Mutations in an antibody Fv against a glutaredoxin family protein

The target is a glutaredoxin family protein from Limosilactobacillus fermentum, and the sequence shown may be one domain of it.

Target sequence: MIIIYTQDDCLQCHFAKRYLQERHIEFKEVNISKDLKAKKMLIKDGWRRTPVMVVNNQWFSGFQPHRLKKLEQQPKPRPRELAR

Starting antibody, heavy and light variable domains, each numbered sequentially: VH: QVQLLESGGKLVKPGGSLRLSCAASGFTFSDYDSIWIRQAPGKGLEWISYISDLGEYIIYADSLMGRFTISRDNAKNSLYLQMNSLRTEDTAVYYCARHNSFNLIYEDSEPRVDHWGQGTLVTVSS VL: DIVMTQSPLSLPVTPGEPASISCRSSQSLLYSDGKNLLEWYLQKPGQSPQLLIYLASNRASGVPDRFSGSGSGTDFTLKISRVEAEDAGVYYCMQMVQFPMTFGGGTKVEIK

Modelled complex:
């Protein structure tokens, strides 16, 4: 699961979402202009700039294509058959 | 006051190299994306390269990739363009510009207005 | 690439009269949240370009209110309600919705 914390008018957020959409990579967007709890959490944790991205449990700030390039090469997760 | 000042433009022979600088003052340079744009004599504006506020995302016009390198040094409030293998078609006034990224999480205290430097002339001729 | 087409290429205008400049993009300039990433610039003779309008309709700081921008999607217009001598120059539209960033070909406004 990729999570992108964005805000209104954020240009790099636009570039980041476009990058993932063009490559058919699924993500969840959290727009902190509309989600005050998320905004406060980011501020409390010391984030200053959107996008804030969570990729494989790694958090980083800014649009950084080199960190996203590996996702183009990863196979989609397969459904796991769970023992019941 | 916001200022952007390009420097380094001069006459260079084809095949030569040249490094342009852009000095920023009067604003927090690291809060802005930066762009190089050029204008050949009597022609319109042509985008050359973009670099994000912290330098983490860089992109070039396709026709210029490999010959030009954009960089920034936020500690020195400076933007650079390294130009190699220059051609007569690269003759132009080169502008640096800042661009509002709208990416600071705190408050947006005002719309940040794009500013362009005054330009520096690069002439590529025998 | 998004092609930006301006019209007219040249616009002679009598002082005090209105002027209207068109910019058409080959693809939509809407980005997330319904805003259009379209800017207008003026380059006065012998000067560097200066920003007039951002996000299609917002005047930059210090830009007189006789300048207005409108439009959405692929069709945009810059209007000057009463042209003054200082408005002479070349007007450019520009998009940043995707790379490469592209400018229109320019509209030269001349005062006659």
């Amino acid at each position: 699961m990729i999570i992108i914390y964005t805000q209104d008018d954020c240009l790099q957020c636009h570039f980041a979402k476009r990058y993932l959409q063009e490559r058919h990579i699924e993500f969840k967007e959290v727009n902190i202009s509309k989600d005050l709890k998320a905004k406060k959490m980011l501020i409390k944790d010391g984030w200053r700039r959107t996008p804030v991205m969570v990729v494989n449990n790694q958090w980083f700030s800014g649009f950084q294509p080199h960190r996203l390039k590996k996702l183009e090469q990863q196979p989609k997760p397969r459904p796991r058959e769970l023992a019941r | 006051q916001v200022q952007l000042l390009e420097s380094g433009g001069k006459l260079v022979k084809p095949g030569g190299s040249l490094r342009l600088s852009c000095a920023a003052s009067g604003f927090t340079f690291s809060d802005y994306d930066s762009i190089w744009i050029r204008q050949a004599p009597g022609k319109g504006l042509e985008w050359i390269s973009y670099i994000s506020d912290l330098g983490e995302y860089i992109i070039y016009a396709d026709s210029l990739m490999g010959r030009f390198t954009i960089s920034r040094d936020n500690a020195k409030n400076s933007l650079y363009l390294q130009m190699n293998s220059l051609r007569t078609e690269d003759t132009a006034v080169y502008y640096c510009a800042r661009h509002n990224s709208f990416n600071l999480i705190y408050e947006d205290s005002e719309p940040r207005v794009d500013h362009w430097g005054q330009g520096t002339l690069v002439t590529v001729s025998s | 690439d998004i092609v930006m087409t301006q019209s007219p290429l040249s616009l002679p205008v009598t002082p005090g009269e209105p002027a209207s400049i068109s910019c058409r993009s080959s693809q939509s300039l809407l980005y997330s949240d319904g805003k259009n990433l379209l800017e207008w610039y003026l380059q006065k003779p012998g000067q560097s370009p200066q920003l007039l309008i951002y996000l299609a309709s917002n005047r930059a700081s210090g830009v007189p209110d006789r300048f207005s921008g409108s439009g959405s999607g692929t069709d945009f217009t810059l209007k000057i309600s009463r042209v003054e001598a200082e408005d002479a120059g070349v007007y450019y539209c520009m998009q940043m919705v995707q790379f490469p960033m592209t400018f229109g070909g320019g509209t030269k406004v001349e005062i006659k």

Every structure and every binding effect described here is computed, not measured, and any of them may prove mistaken.

1. The starting design is our first baseline, and the first mutant carries one mutation in its heavy chain, Y57→E. Y57 sits in CDR-H2, where its aromatic ring rests against target residues F15, F63 and P65. The mutant is computed to be unfavorable, scoring below the baseline, so Y57 stays. In the model, E57 still touches F63 and P65 but no longer reaches F15. A few contacts shift elsewhere, including a new one between heavy E56 and target H66. The likely reason is a mismatch of character: a charged side chain suits this largely nonpolar patch less well than an aromatic one.

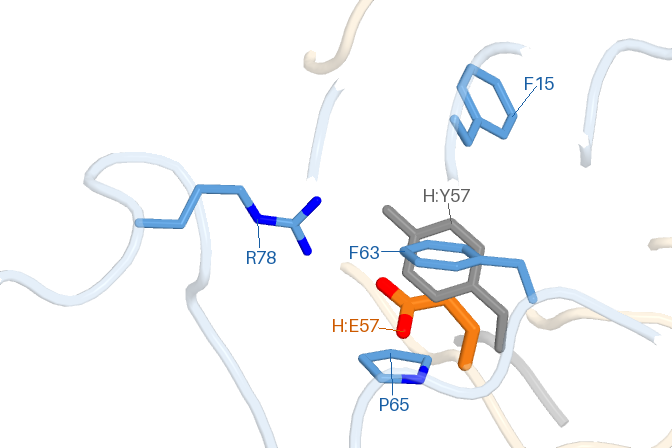
Heavy Y57→E, with the old side chain in gray, the new one in orange and target residues F15, F63, P65 and R78 in blue. These views use one predicted model apiece and draw its polar contacts as dashes; the description keeps to bonds found in a majority of the models.

2. The second mutant changes heavy N103→D, in CDR-H3. In the baseline, N103 pairs with target T50 through a hydrogen bond between the two backbones. This mutant is predicted to rank far lower than the baseline, and N103 is retained. The model offers no trustworthy placement for the mutant, so there are no new contacts to read. Aspartate is close to asparagine in size but carries a negative charge, and one possibility is that a charged side chain is poorly tolerated here. The missing pose leaves that as a guess.

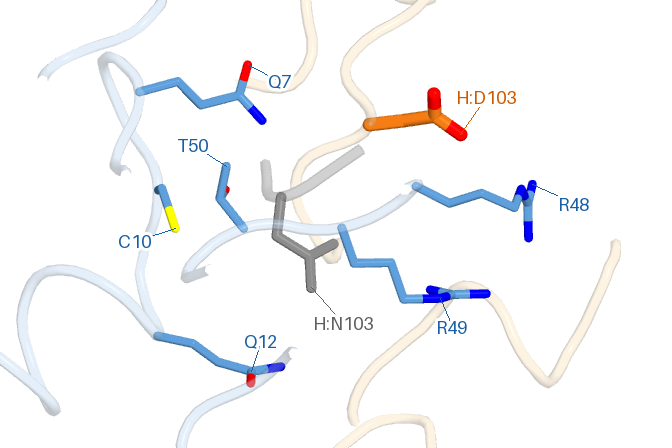
Heavy N103→D, laid onto the earlier design's pose, with target residues Q7, C10, Q12, R48, R49 and T50.

3. Now the light chain, with the mutation Y31→Q in CDR-L1. Y31 lies against target H14 in the baseline, one aromatic side chain beside another. The glutamine mutant is computed to be unfavorable and scores below the baseline, which therefore keeps its tyrosine. Q31 makes no lasting contact with the target in the model. Glutamine is polar and has no ring, so it probably offers too little nonpolar surface to replace what tyrosine gives against H14.

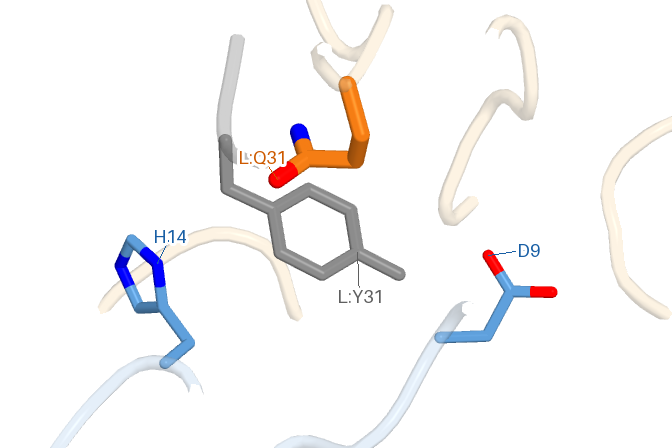
Light Y31→Q, with target residues D9 and H14.

4. This mutant carries two heavy-chain mutations together, N103→T and Y106→E, both in CDR-H3. N103 contributes the backbone pairing with target T50, while Y106 sits against target I43 and R48. The pair is predicted to rank far below the baseline, and neither mutation is carried forward. Again the model cannot place the mutant reliably, so the contacts explain nothing. Threonine keeps position 103 neutral and polar, whereas glutamate swaps an aromatic ring for a negative charge at 106. Because the two arrive together, we cannot say which one does the damage, or whether both do.

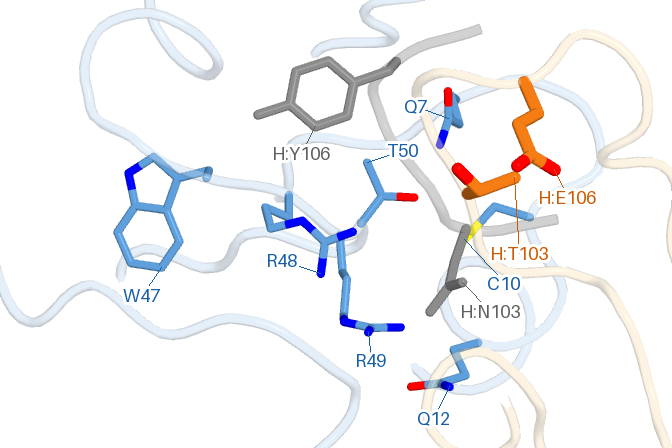
Heavy N103→T and Y106→E, laid onto the earlier design's pose, with target residues Q7, C10, Q12, W47, R48, R49 and T50.

5. Here the mutation is heavy F102→G, also in CDR-H3. F102 places a large aromatic side chain against target D9, which is acidic. The glycine mutant is computed to be favorable: it scores above the baseline and becomes the new one. G102 has no side chain beyond hydrogen, and it only grazes Q7, D8, D9 and C10. So a contact shrinks while the predicted binding improves. A plausible reading is that a bulky nonpolar ring gains little beside a charged aspartate, and that this spot prefers something small.

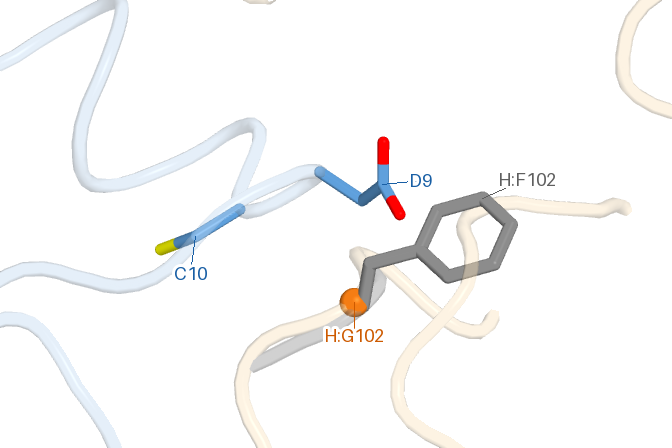
Heavy F102→G, with target residues D9 and C10.

6. With G102 in place, light position 31 comes up again, this time as Y31→F. The tyrosine still rests against target H14. The phenylalanine mutant ranks higher than the baseline in the predictions, and it takes over as the baseline. F31 keeps the contact with H14 and adds D9, C10 and L11. The mutation removes only a hydroxyl group, leaving a ring that is wholly nonpolar. That probably suits neighbors such as L11 and C10, and it agrees with the poor result for polar glutamine at the same position.

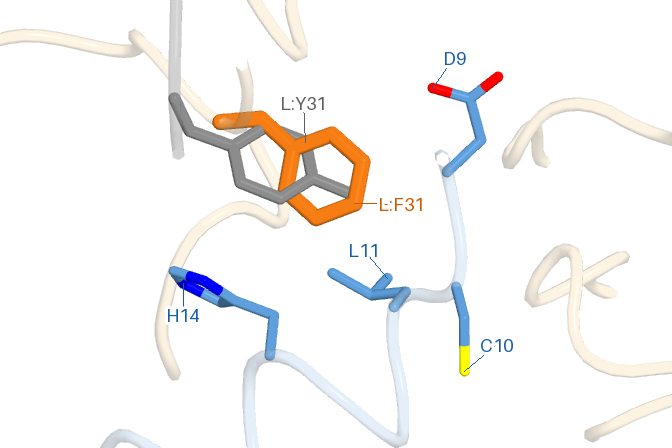
Light Y31→F, with target residues D9, C10, L11 and H14.

7. Back in CDR-H2, the mutation is heavy Y57→R, which puts a long, positively charged side chain where the tyrosine touches F15, F63 and P65. The mutant is computed to be unfavorable, scoring below the baseline, and Y57 remains. Yet R57 still reaches all three of those target residues. Elsewhere, the hydrogen bond from the backbone of light V97 to target H14 disappears. Reach alone evidently does not rescue this mutant; as with glutamate, a charge is probably a weaker partner than an aromatic ring for this patch.

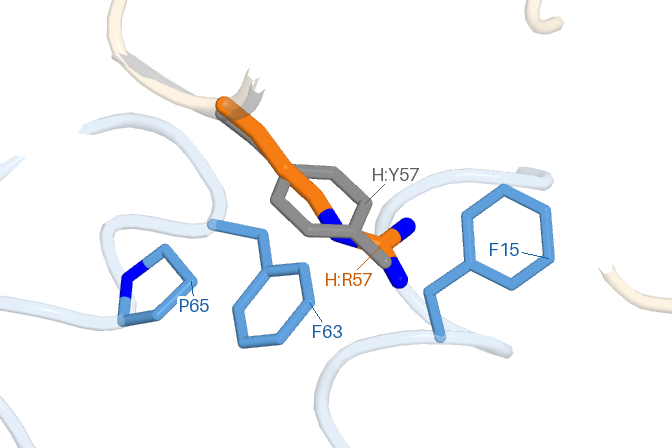
Heavy Y57→R, with target residues F15, F63 and P65.

8. The next mutation is heavy P111→R, toward the end of CDR-H3. P111 sits against target D9 and L11. One might expect arginine to welcome the acidic D9, but the mutant is predicted to rank lower than the baseline, and P111 stays. R111 touches the same two target residues, though no salt bridge appears. Around it, heavy Y50 gains contacts with L11 and F15, while heavy H99 loses L11 and light F31 loses both C10 and L11. Light D33 also comes near D9, a pairing of like charges. Those surrounding losses may outweigh what arginine offers, but the contacts do not settle it.

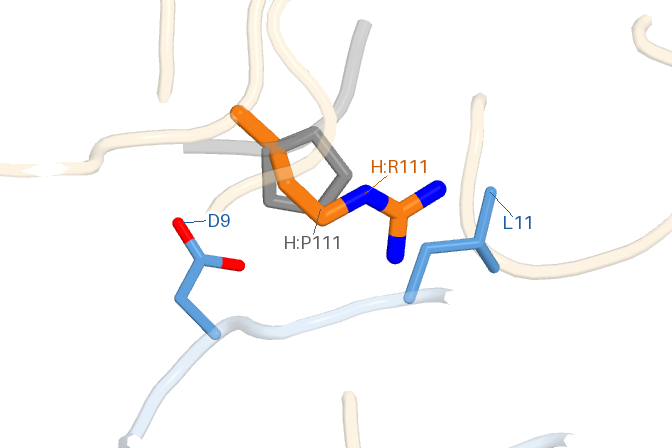
Heavy P111→R, with target residues D9 and L11.

9. Position 103 returns as heavy N103→K. In the current baseline, N103 is busy: its backbone hydrogen-bonds to target Q7 and T50, and its side chain hydrogen-bonds to the backbone of T50. The lysine mutant is computed to be unfavorable and scores below the baseline, so asparagine is kept. K103 holds the backbone bonds to Q7 and T50, touches Q7 and C10, and its side chain now bonds to the backbone of D8 instead of T50. Heavy D53 also loses its hydrogen bond to Q12. Aspartate fared badly here too, so a charge of either sign seems a poor substitute for neutral asparagine.

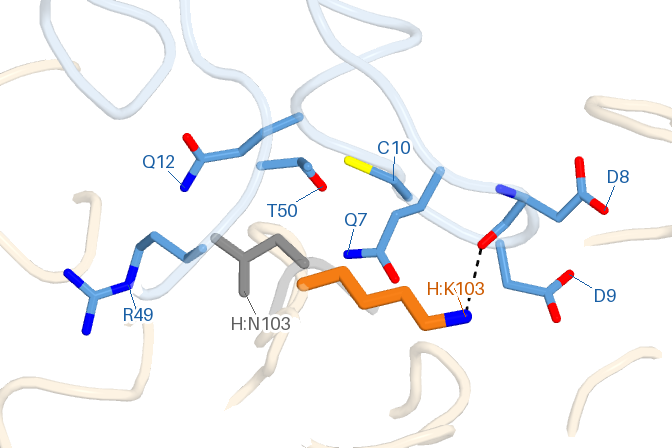
Heavy N103→K, with target residues Q7, D8, D9, C10, Q12, R49 and T50.

10. This mutant has heavy S101→P in CDR-H3. S101 meets target L11 through a hydrogen bond between backbones. The proline mutant ranks lower than the baseline in the predictions, and S101 is retained. Curiously, P101 is modelled with that same backbone bond to L11. The one recorded change elsewhere is light D33 coming close to target D8, both negatively charged. That may cost something, but on the whole the contacts do not explain the result.

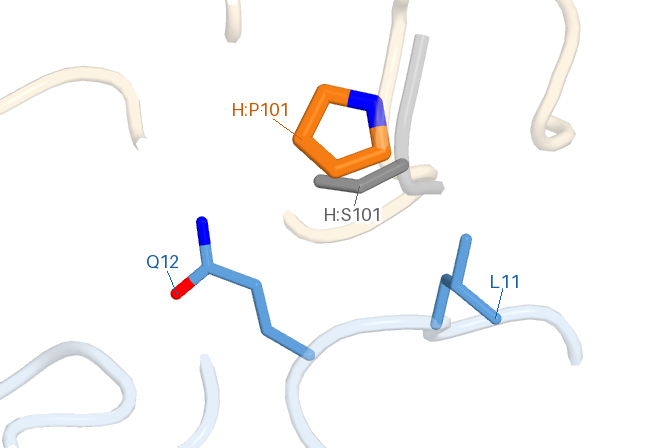
Heavy S101→P, with target residues L11 and Q12.

11. The mutation here is heavy E56→D, in CDR-H2. E56 lies against target Q64 and H66. The mutant is computed to be about level with the baseline, neither clearly favorable nor unfavorable, and the baseline goes on unchanged. D56 keeps Q64 but loses H66. Aspartate has the same charge as glutamate on a shorter side chain, which fits the shorter reach, and the H66 contact appears to matter little to the prediction.

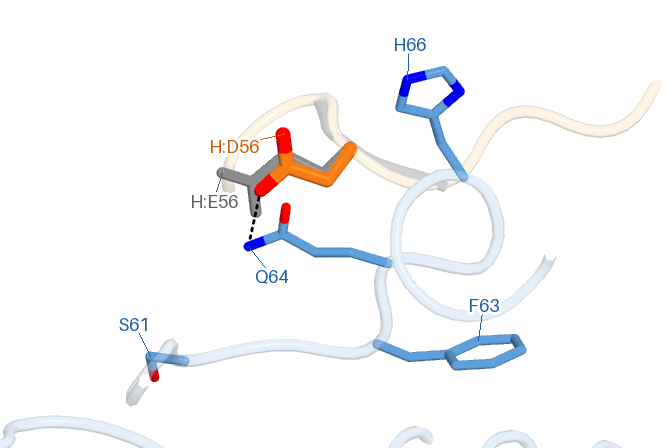
Heavy E56→D, with target residues S61, F63, Q64 and H66.

12. Light position 31 is mutated once more, now F31→L. The phenylalanine of the baseline touches target D9, C10, L11 and H14. The leucine mutant scores about even with the baseline, so F31 stays. L31 keeps only H14. Light Q98 gains a contact with target R18, while heavy N103 loses its side-chain hydrogen bond to the backbone of T50. Despite fewer contacts, leucine holds its own in the predictions, perhaps because it is also nonpolar. What this position seems to want is nonpolar character, not strictly a ring.

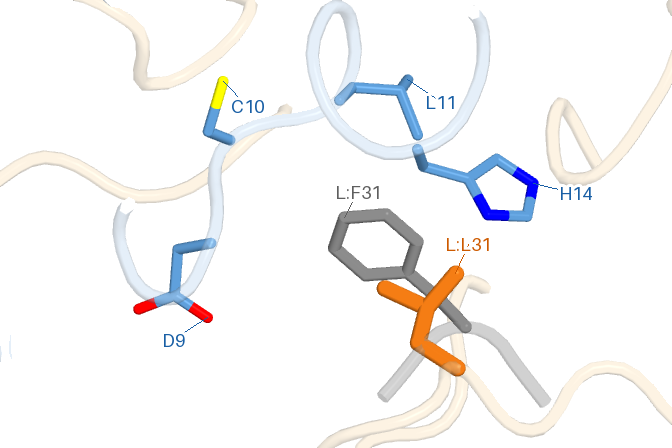
Light F31→L, with target residues D9, C10, L11 and H14.

13. In CDR-H3, heavy G102→D gives the glycine position a negatively charged side chain. G102 makes only marginal contact with Q7, D8, D9 and C10. The mutant is computed to be unfavorable, ranking below the baseline, and glycine is kept. D102 sits against target D9, acid beside acid. Light S32 does gain a hydrogen bond to D9, but heavy N103 loses its backbone bond to Q7. Repulsion between like charges is the likely reason.

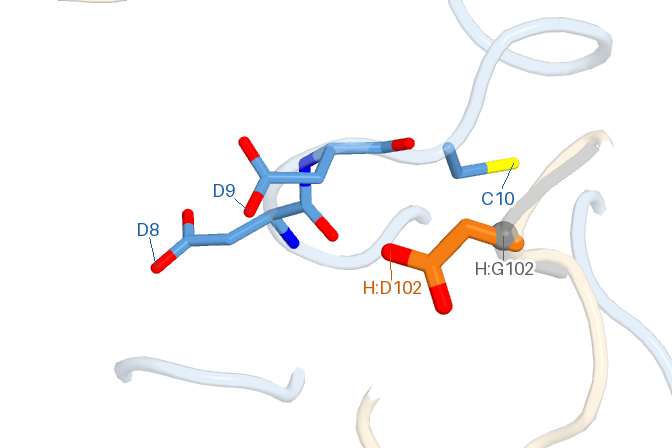
Heavy G102→D, with target residues D8, D9 and C10.

14. Two mutations come together in this mutant, one on each chain: heavy G102→L and light L37→R. G102 again contributes only slight contact, while L37, in CDR-L1, rests against target L11. The double mutant is predicted to score far below the baseline, which is unchanged. No dependable pose is available, so nothing can be read from its contacts. Leucine brings bulk to a glycine position, and arginine brings charge to a leucine that faces another leucine. Either could plausibly hurt, and this mutant cannot separate them.

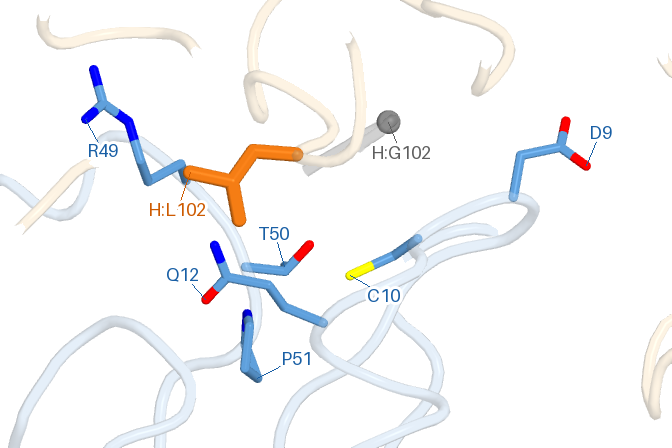
Heavy G102→L, with target residues D9, C10, Q12, R49, T50 and P51.

15. The mutation is heavy L54→M, in CDR-H2, where L54 lies against target R49. The methionine mutant ranks on a par with the baseline by computation, and L54 is kept. M54 makes the same contact with R49, and light Q98 gains one with R18. Trading one nonpolar side chain for another of similar size probably changes little here.

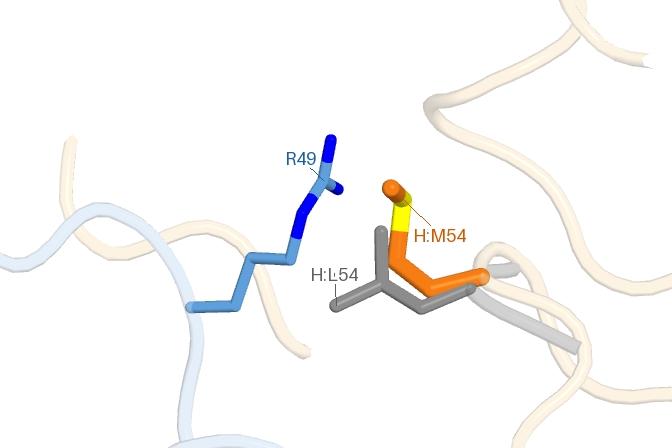
Heavy L54→M, with target residue R49.

16. Two heavy-chain mutations arrive as a pair, L54→S in CDR-H2 and L104→F in CDR-H3. L54 touches target R49, and the backbone of L104 hydrogen-bonds to Q7. The mutant is computed to be unfavorable, scoring below the baseline, and both leucines stay. S54 loses its hold on the target. F104, by contrast, spreads over I32, L42, I43, W47, R48, R49 and T50. Meanwhile the bonds from heavy S30 and D31 to R49 vanish, although D33 forms a salt bridge with R49. More contact at one position does not guarantee a better prediction, and the two mutations cannot be judged separately.

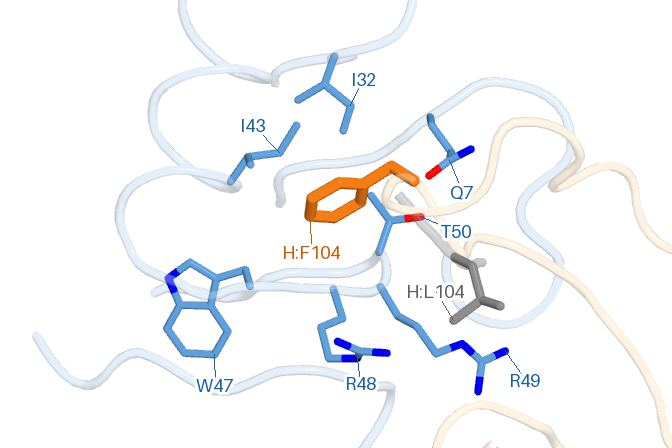
Heavy L104→F, with target residues Q7, I32, I43, W47, R48, R49 and T50.

17. This mutant pairs heavy D53→Q, in CDR-H2, with heavy Y106→Q, in CDR-H3. D53 hydrogen-bonds to target Q12 and forms a salt bridge with R49; Y106 sits against I43 and R48. The double mutant is computed to be favorable, ranks above the baseline and replaces it. Q53 keeps the bond to Q12 but gives up R49, and Q106 keeps I43 but gives up R48. Heavy N103 gains C10, and heavy H99 loses L11. On paper the contacts shrink, so they do not explain the gain, and neither mutation can claim it alone.

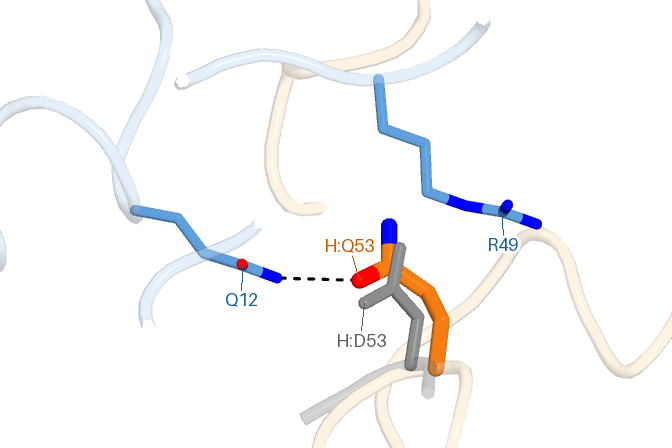
Heavy D53→Q, with target residues Q12 and R49.

That mutant is the overall best, carrying heavy F102→G, D53→Q and Y106→Q with light Y31→F, and it is predicted to score far above the starting design: VH: QVQLLESGGKLVKPGGSLRLSCAASGFTFSDYDSIWIRQAPGKGLEWISYISQLGEYIIYADSLMGRFTISRDNAKNSLYLQMNSLRTEDTAVYYCARHNSGNLIQEDSEPRVDHWGQGTLVTVSS VL: DIVMTQSPLSLPVTPGEPASISCRSSQSLLFSDGKNLLEWYLQKPGQSPQLLIYLASNRASGVPDRFSGSGSGTDFTLKISRVEAEDAGVYYCMQMVQFPMTFGGGTKVEIK

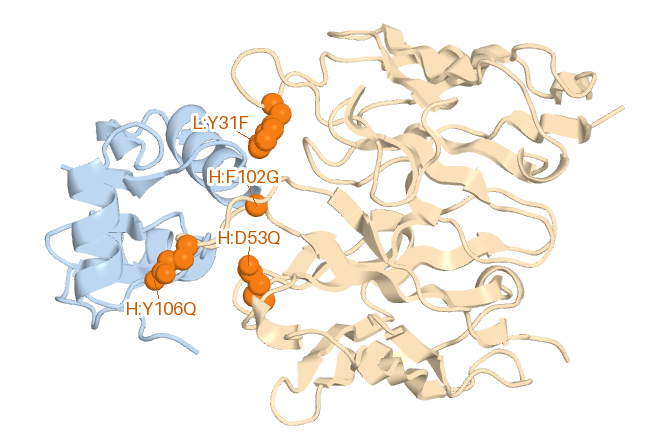
The whole final complex, with the target in pale blue, the binder in pale orange and the side chains that differ from the start as orange spheres.

So what does this target want from a binder? Around F15, F63 and P65, the predictions favor an aromatic side chain: tyrosine at heavy 57 outranks both glutamate and arginine. Near H14 and L11, they favor a nonpolar side chain at light 31, where phenylalanine and leucine score alike and glutamine falls behind.

Beside the acidic D9, the advice is to stay small at heavy 102. Glycine ranks above phenylalanine and aspartate there; leucine also fares badly, but only in company with light L37→R. Avoid adding negative charge next to D9. Light K35, modelled in a salt bridge with D9, has the complementary charge, though it is never varied.

At heavy 103, keep asparagine, which bonds to Q7 and T50. Both charged replacements score lower, and threonine is tested only alongside another mutation. Heavy S101 and P111 are also best left alone, each on the evidence of a single mutation.

For R48 and R49, the final model keeps an acidic partner in heavy D31, while the salt bridge from position 53 appears dispensable, at least when Y106 changes too. Heavy I105 covers a broad patch from I32 to T50 and looks central, but it is untested. Heavy 56 and 54 tolerate close substitutes, aspartate and methionine. Above all, the predictions favor matching chemistry over counting contacts.